The target is a YciI family protein from Actinomycetes.

Target sequence: MFLVLLTYTVPESEIVHLRDAHYAFVDEHFKSGVFQLGGRRVPATGGFILAQGVGRHELAEIMSNDPYLVAGLVKHELIELTPTRCRPALADALGLELGG

Starting binder sequence: SEEERQQRLEAAAVRILERLHELKPKYEGEGEDAEERIQRAIQSVRRFAARNPAAQRAVEEWLRANQ

Folding the sequences together gives this model.
């Protein structure tokens, strides 16, 4: 499981021009289930994506197709997570097997 | 350099369009909402490219050639 952080490298006024293209990219991976949750950070410095079911190299390859990254409008960071606590309904939805 | 930046913007716009074009057939049977999303994404790239004449020409030529 990964937390993807996207950080704007340009003003947000530049970001909005590619937002619909970015959403088409994101929606593809929500449909597949690789992306599970996504949104904008507060303060408005970028976005985040919770990703699962793929390794670091495959996730980096997926992210290389993000219009924001392709156009050089953001930088990204992939933070690997090992969940240790989760509410039962969410763990079931994500297919998480928690250790201890 | 500014020249390298303009070339990257042009290449980026075309690469994004190529990817969206690959996605279109995957969504044709998935309802109007999915198809509208792809069309909005294409228009988004056109707006992005319109800020750079070379990128705009490349985008419009690519769209004409791939209709």
């Amino acid at each position: 499981m990964f937390l993807v952080l996207l950080t704007y490298t340009v003003p947000e006024s530049e970001i909005v021009h590619l937002r619909d293209a970015h959403y088409a990219f994101v929606d593809e991976h929500f449909k597949s289930g690789v992306f599970q949750l996504g949104g904008r950070r507060v303060p408005a410095t970028g976005g985040f994506i919770l990703a699962q079911g793929v390794g670091r190299h495959e996730l980096a390859e997926i992210m290389s197709n993000d219009p924001y990254l392709v156009a050089g409008l953001v930088k990204h960071e992939l933070i690997e997570l090992t969940p240790t606590r989760c509410r039962p309904a969410l763990a079931d939805a994500l297919g998480l097997e928690l250790g201890g | 350099s500014e020249e390298e930046r303009q070339q990257r913007l042009e290449a980026a716009a075309v690469r994004i369009l190529e990817r969206l074009h690959e996605l279109k057939p995957k969504y044709e049977g998935e309802g109007e909402d999915a198809e509208e999303r792809i069309q909005r994404a294409i228009q988004s790239v056109r707006r992005f490219a319109a800020r750079n004449p070379a990128a705009q020409r490349a985008v419009e030529e690519w769209l004409r050639a791939n209709q």

The structures and effects described here are computed predictions, not verified by experiment.

## Mutant 1: Ala41Met

Ala41Met is predicted to greatly destabilize the complex with the target. In the starting design, our first baseline, Ala41 on the binder's second helix rests against target Ala21. With methionine there, the model finds no convincing way to dock the binder. Two facing alanines let helices approach closely, so the longer side chain probably has no room.

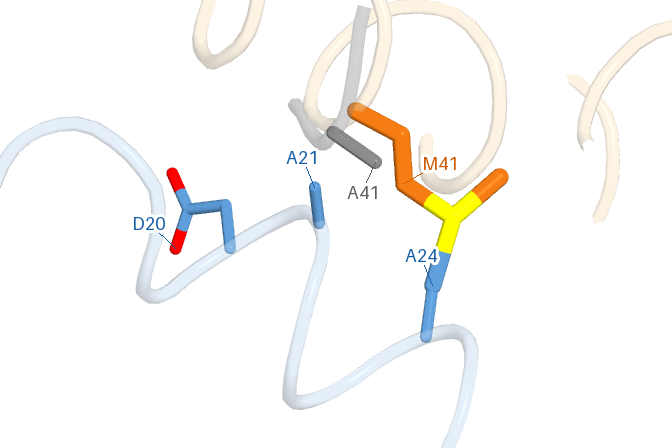
Ala41Met near target Asp20, Ala21 and Ala24, with the old side chain in gray, the new one in orange and target residues in blue. Only one of the repeated predictions is pictured each time, with dashes for its possible hydrogen bonds; the text follows the consensus of the predictions, so the two can differ.

## Mutant 2: Arg51Leu

With Arg51Leu, predicted affinity is neither gained nor lost. Arg51, on helix 2, forms a salt bridge with target Glu14 and lies against target His17. Leucine keeps the histidine contact but cannot pair with a charge. The bridge therefore seems to add little, as is common when water competes for both partners. The baseline keeps arginine.

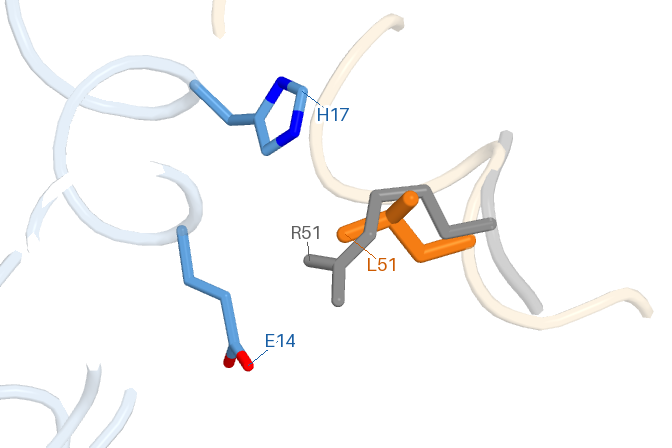
Arg51Leu beside target Glu14 and His17.

## Mutant 3: Arg19Tyr

In mutant Arg19Tyr, modelled target binding is enhanced. Position 19, on helix 1, gives up a salt bridge to target Glu28 and instead packs against target Phe25 and Asn65. A broad ring can cover nonpolar surface with less flexibility to lose than arginine, which may outweigh the missing charge pair. Tyr19 joins the baseline.

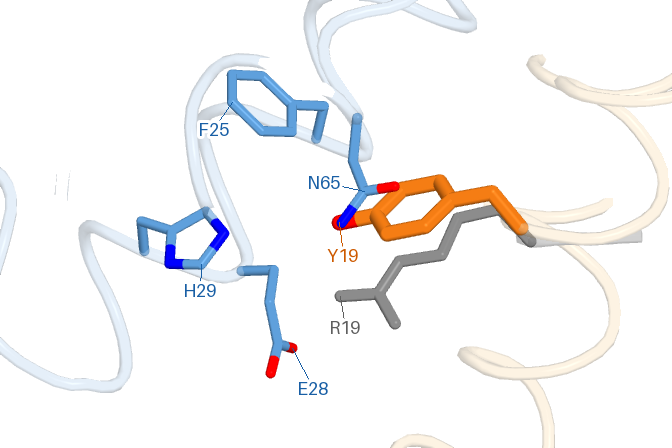
Arg19Tyr among target Phe25, Glu28, His29 and Asn65.

## Mutant 4: Phe48Tyr

For this binder, Phe48Tyr is predicted to be binding-neutral. Phe48, on helix 2, touches target Leu18 and Ala71, whereas tyrosine touches Leu18 and His17. Elsewhere, binder Tyr27 gains a hydrogen bond to the backbone of target Glu28. The site appears to accept either ring, and the baseline retains phenylalanine.

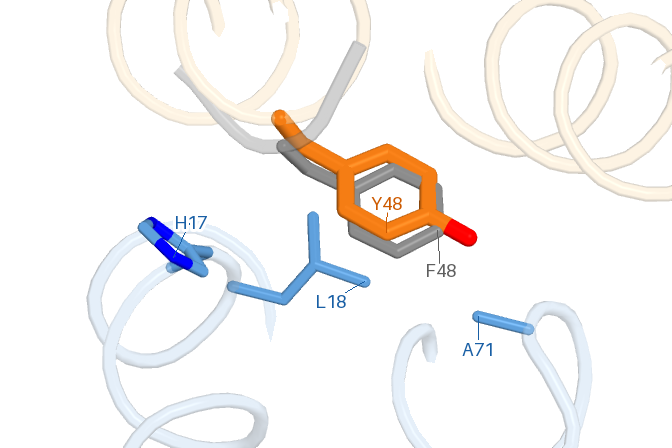
Phe48Tyr with target His17, Leu18 and Ala71.

## Mutant 5: Arg51Leu

From what the model says, Arg51Leu likely has no effect on binding now that the baseline carries Tyr19. Leucine again exchanges the salt bridge with target Glu14 for packing against target His17. The same result in two backgrounds strengthens the inference that this charge is dispensable. Arg51 stays.

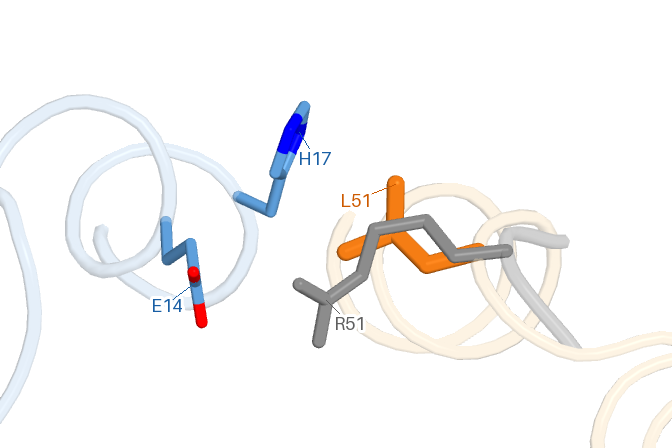
Arg51Leu next to target Glu14 and His17.

## Mutant 6: Trp62Tyr

Trp62Tyr leaves the modelled complex about as stable as the baseline. Position 62 is on the binder's third helix, and neither ring makes a lasting contact with the target. An aromatic swap away from the interface should matter little provided the fold tolerates it. Tryptophan is retained.

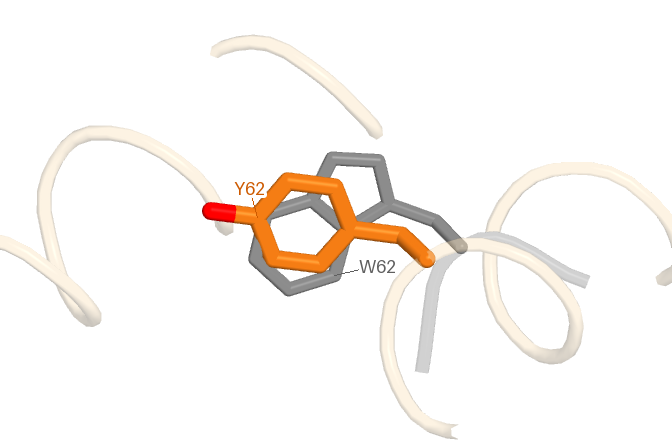
Trp62Tyr, with no target residue close enough to draw.

## Mutant 7: Ala12Pro

As a result of Ala12Pro, much predicted affinity is lost. Both alanine and proline at this helix 1 position pack against target Val70 and Ala71, so the contacts do not explain the drop. The backbone is a likelier cause: proline lacks the amide hydrogen needed for helical hydrogen bonding and may distort the helix right where it meets the target. Ala12 stays.

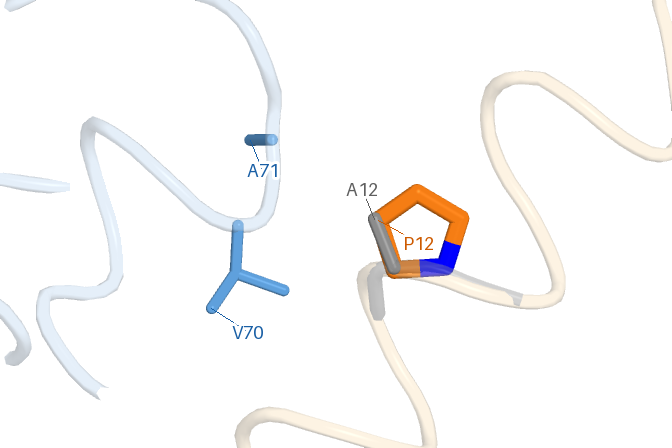
Ala12Pro facing target Val70 and Ala71.

## Mutant 8: Pro25Val

Mutant Pro25Val shows enhanced binding in the model. Neither residue at this position, late in helix 1, steadily touches the target, but its neighbors rearrange. Binder Tyr27 now packs against target Glu28 and Lys31. Meanwhile, target Lys31 loses both a hydrogen bond from the backbone of binder Lys26 and a salt bridge with binder Glu30.

Removing proline plausibly lets the end of the helix settle differently and present Tyr27 better. A residue can thus shape an interface without belonging to it. Val25 is carried forward with Tyr19 as the new baseline.

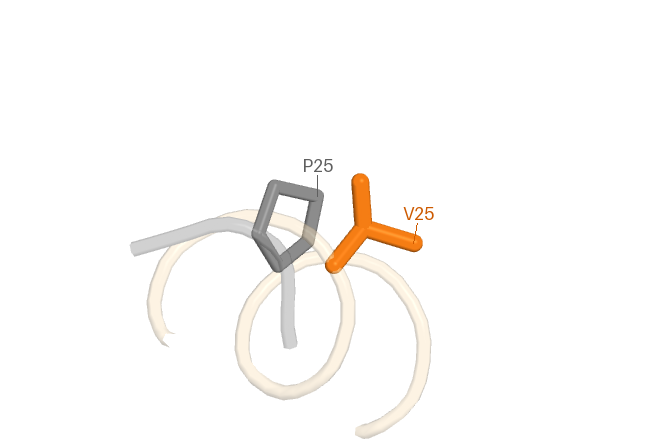
Pro25Val, with no target residue near enough to be shown.

## Mutant 9: Phe48Tyr

On this baseline, Phe48Tyr is again expected to be binding-neutral. As before, the ring keeps its contact with target Leu18 while trading target Ala71 for His17. Packing on the leucine is the common feature, and the added hydroxyl brings no apparent benefit. Phe48 remains.

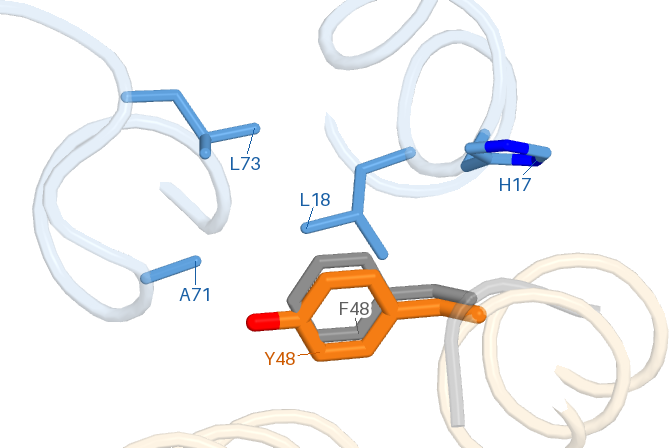
Phe48Tyr surrounded by target His17, Leu18, Ala71 and Leu73.

## Mutant 10: Glu30Asp

The model suggests that Glu30Asp has no real effect on binding. Glu30 lies in the loop between helices 1 and 2 and, in this baseline, no longer pairs with target Lys31. Aspartate keeps the charge on a shorter side chain and makes no steady contact either, so there is little to gain or lose. The baseline is unchanged.

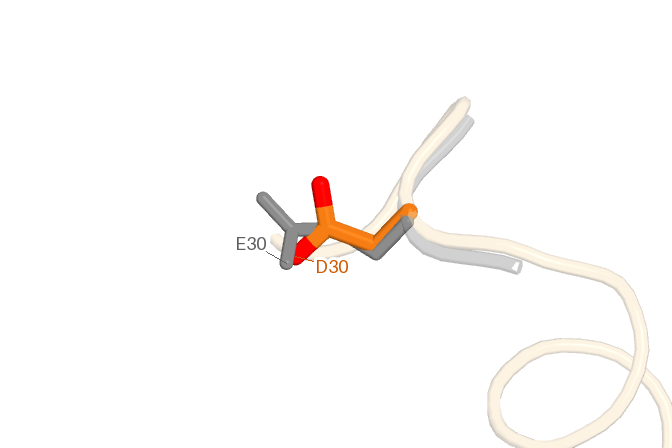
Glu30Asp, with no target residue within drawing range.

## Mutant 11: Arg15Leu

The predicted outcome of Arg15Leu is a large destabilization of the complex. Arginine and leucine at this helix 1 position both pack against target Val70, so the contacts leave the loss unexplained. One clue is that, in the starting design, Arg15 also hydrogen-bonds to target Asn65 and the backbone of target Ser64. Its reach and polar tip may suit this patch even when those bonds are not steady. Arginine stays.

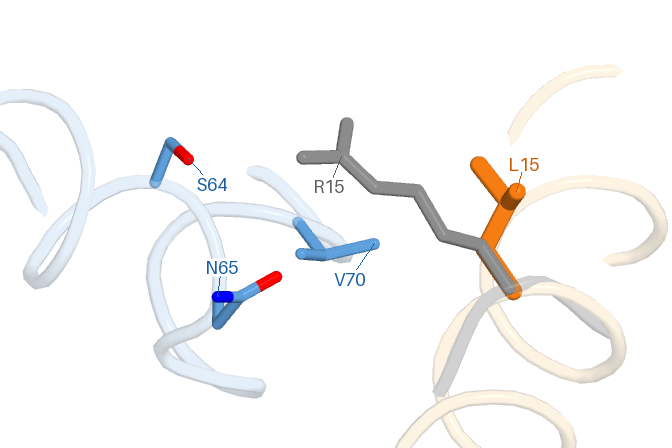
Arg15Leu near target Ser64, Asn65 and Val70.

## Mutant 12: Tyr19Phe

Tyr19Phe brings a loss of predicted affinity. Phenylalanine packs against the same target residues as tyrosine, Phe25 and Asn65, and lacks only the hydroxyl. No steady hydrogen bond accounts for the difference. The hydroxyl may simply suit the polar surroundings better, but that is conjecture. Tyr19 is kept.

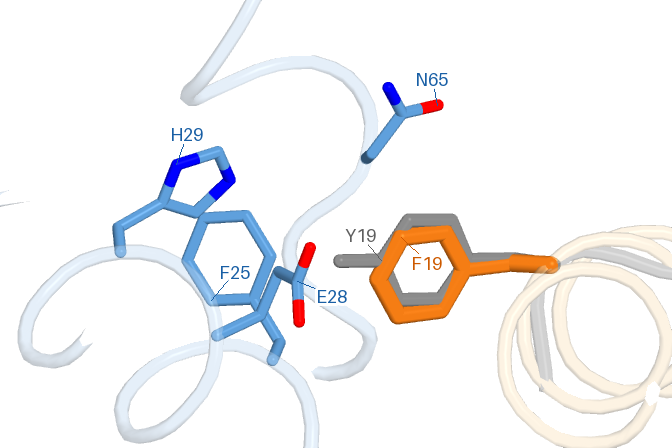
Tyr19Phe alongside target Phe25, Glu28, His29 and Asn65.

## Mutant 13: Tyr19Arg

In mutant Tyr19Arg, computed target binding is diminished. The restored arginine only grazes target Asn65, loses target Phe25 and does not recover its original salt bridge. Binder Tyr27 also loses the hydrogen bond it makes to target Glu28 in the baseline, while binder Glu30 pairs with target Lys31 again. Together, the variants at position 19 suggest that both ring and hydroxyl contribute, and tyrosine stays.

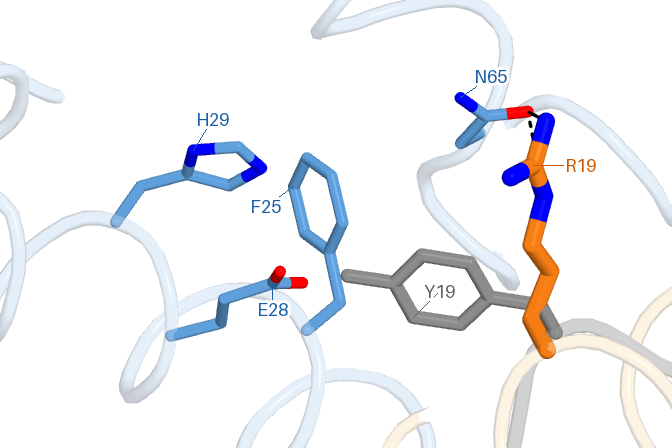
Tyr19Arg among target Phe25, Glu28, His29 and Asn65.

## Mutant 14: Ser44Ile

For this binder, Ser44Ile is predicted to hinder binding severely. In the baseline, Ser44 on helix 2 hydrogen-bonds to the backbone of target Ala21. Isoleucine cannot make that bond and presses against target His17 and Asp20 instead. Asp20 switches its salt bridge from binder Arg47 to Arg40 and gains contact with binder Ala41, and the bridge from binder Glu30 to target Lys31 returns.

These new contacts do not compensate. A bulky, branched side chain probably displaces a helix that needs to lie close, so serine remains.

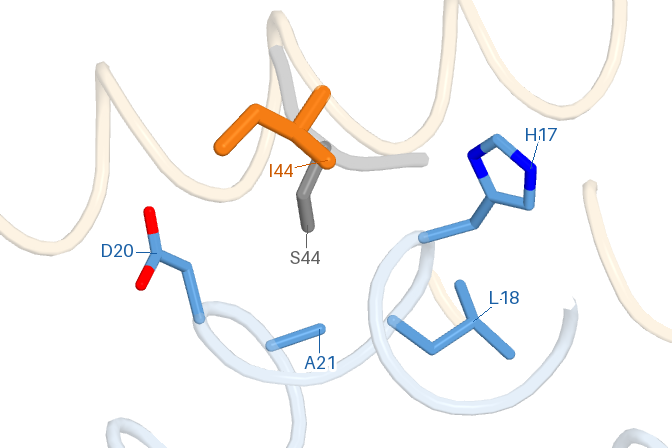
Ser44Ile against target His17, Leu18, Asp20 and Ala21.

## Mutant 15: Lys26Ile

According to the model, Lys26Ile likely diminishes binding. In the baseline, Lys26 near the end of helix 1 forms a salt bridge with target Glu28, whereas isoleucine makes no stable target contact. Binder Glu30 regains target Lys31, but not to any net advantage. Unlike the bridge at position 51, this charge pair appears to matter, and Lys26 is retained.

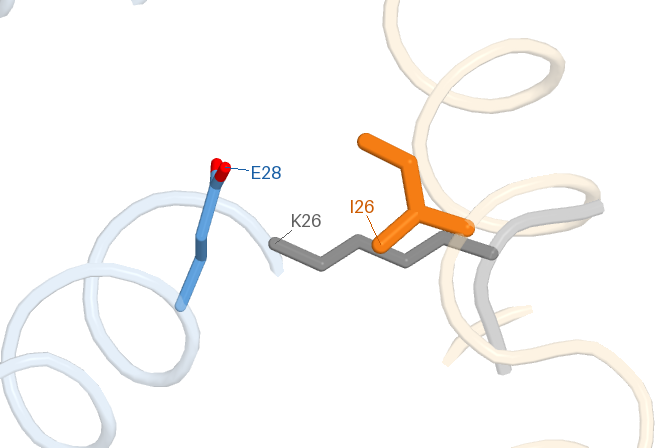
Lys26Ile beside target Glu28.

## Mutant 16: Ala41Ile

Ala41Ile is computed to destabilize the complex greatly. The close fit of alanine against target Ala21 gives way to a binder that cannot be placed reliably, just as with methionine. Since flexible and branched side chains fare alike, the likely problem is volume. Ala41 stays.

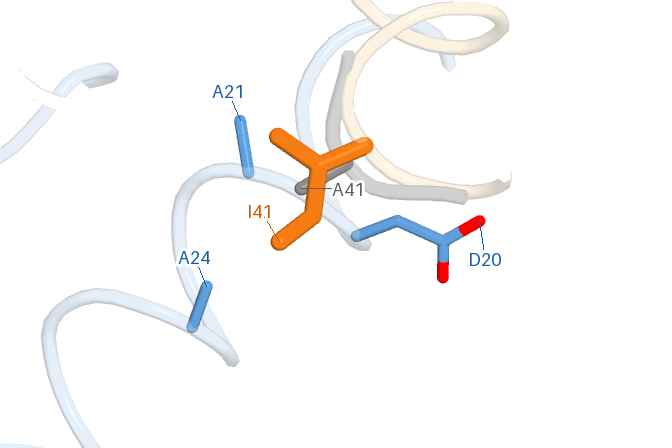
Ala41Ile near target Asp20, Ala21 and Ala24.

## Mutant 17: Ala41Phe

With Ala41Phe, predicted affinity falls sharply. This time the binder docks, and the ring touches target Ala24 as well as Ala21. However, binder Arg37 loses its salt bridge with target Asp27, and binder Arg40 loses its packing on target Asp20. The ring seems to wedge the helices apart, gaining local contact at its neighbors' expense. Alanine is kept.

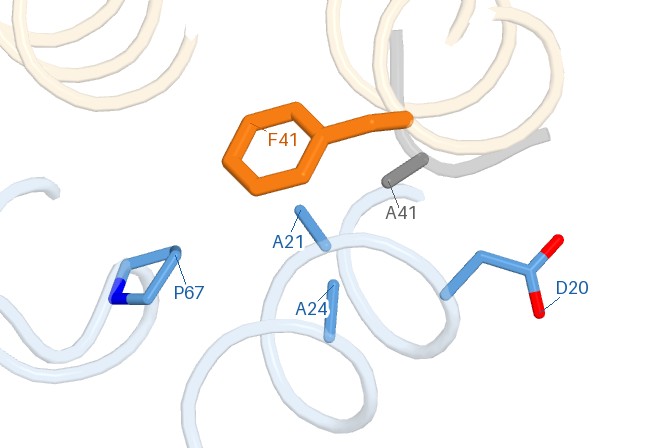
Ala41Phe with target Asp20, Ala21, Ala24 and Pro67.

## Mutant 18: Leu23Tyr

Mutant Leu23Tyr shows diminished binding in the model. Leu23, on helix 1, packs against target Ala24 and Glu28, but tyrosine keeps only Glu28. That glutamate gains a hydrogen bond from binder Tyr19 and loses the one from binder Tyr27, while binder Glu30 again pairs with target Lys31. The larger ring probably fits less well against Ala24 and unsettles its neighbors. Leucine stays.

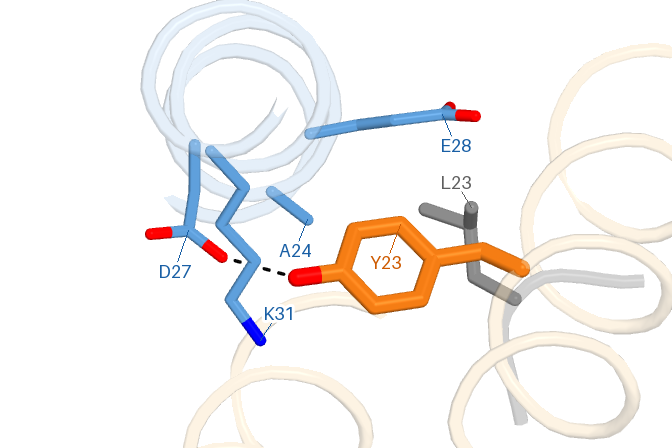
Leu23Tyr near target Ala24, Asp27, Glu28 and Lys31.

## The resulting design

The best design overall is Arg19Tyr + Pro25Val. It has a confidently modelled interface and is predicted to bind far better than the starting design.

Final binder sequence: SEEERQQRLEAAAVRILEYLHELKVKYEGEGEDAEERIQRAIQSVRRFAARNPAAQRAVEEWLRANQ

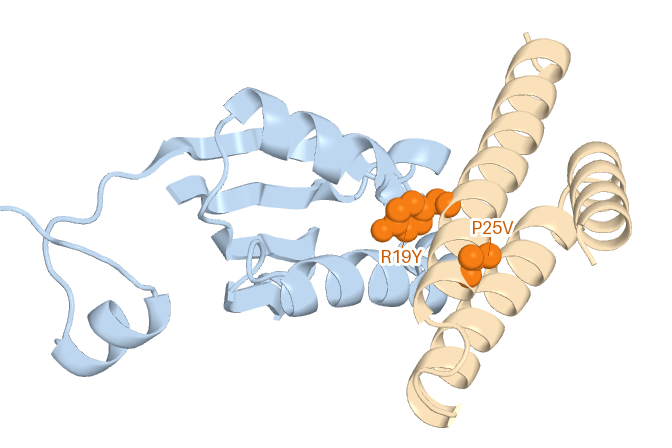
The final complex, with the target in pale blue, the binder in pale orange and the side chains that differ from the start as orange spheres.

## What the predictions favor

On binder helix 1, the predictions favor Ala12 and Arg15 against target Val70, tyrosine at 19 against target Phe25 and Asn65, and leucine at 23 against target Ala24. Ile16 packs on target Leu18, Pro67 and Val70, though it was never varied. At the end of this helix, valine is preferred to proline at 25, with a positive Lys26 and an aromatic Tyr27 engaging target Glu28.

On helix 2, they favor small residues facing target Ala21: alanine at 41 and a hydrogen-bonding serine at 44. Position 48 accepts phenylalanine or tyrosine against target Leu18. Arg37 pairs with target Asp27 and Arg47 with target Asp20, although neither was tested directly. Position 51 tolerates losing its charge, and positions 30 and 62 tolerate conservative swaps.

The changes to avoid, on these predictions, are added bulk at 23, 41 or 44, proline at 12 or 25, phenylalanine or arginine at 19, and aliphatic replacements for Arg15 or Lys26. Extra salt bridges are no guide by themselves, since the one from binder Glu30 to target Lys31 repeatedly appears in mutants predicted to bind less well.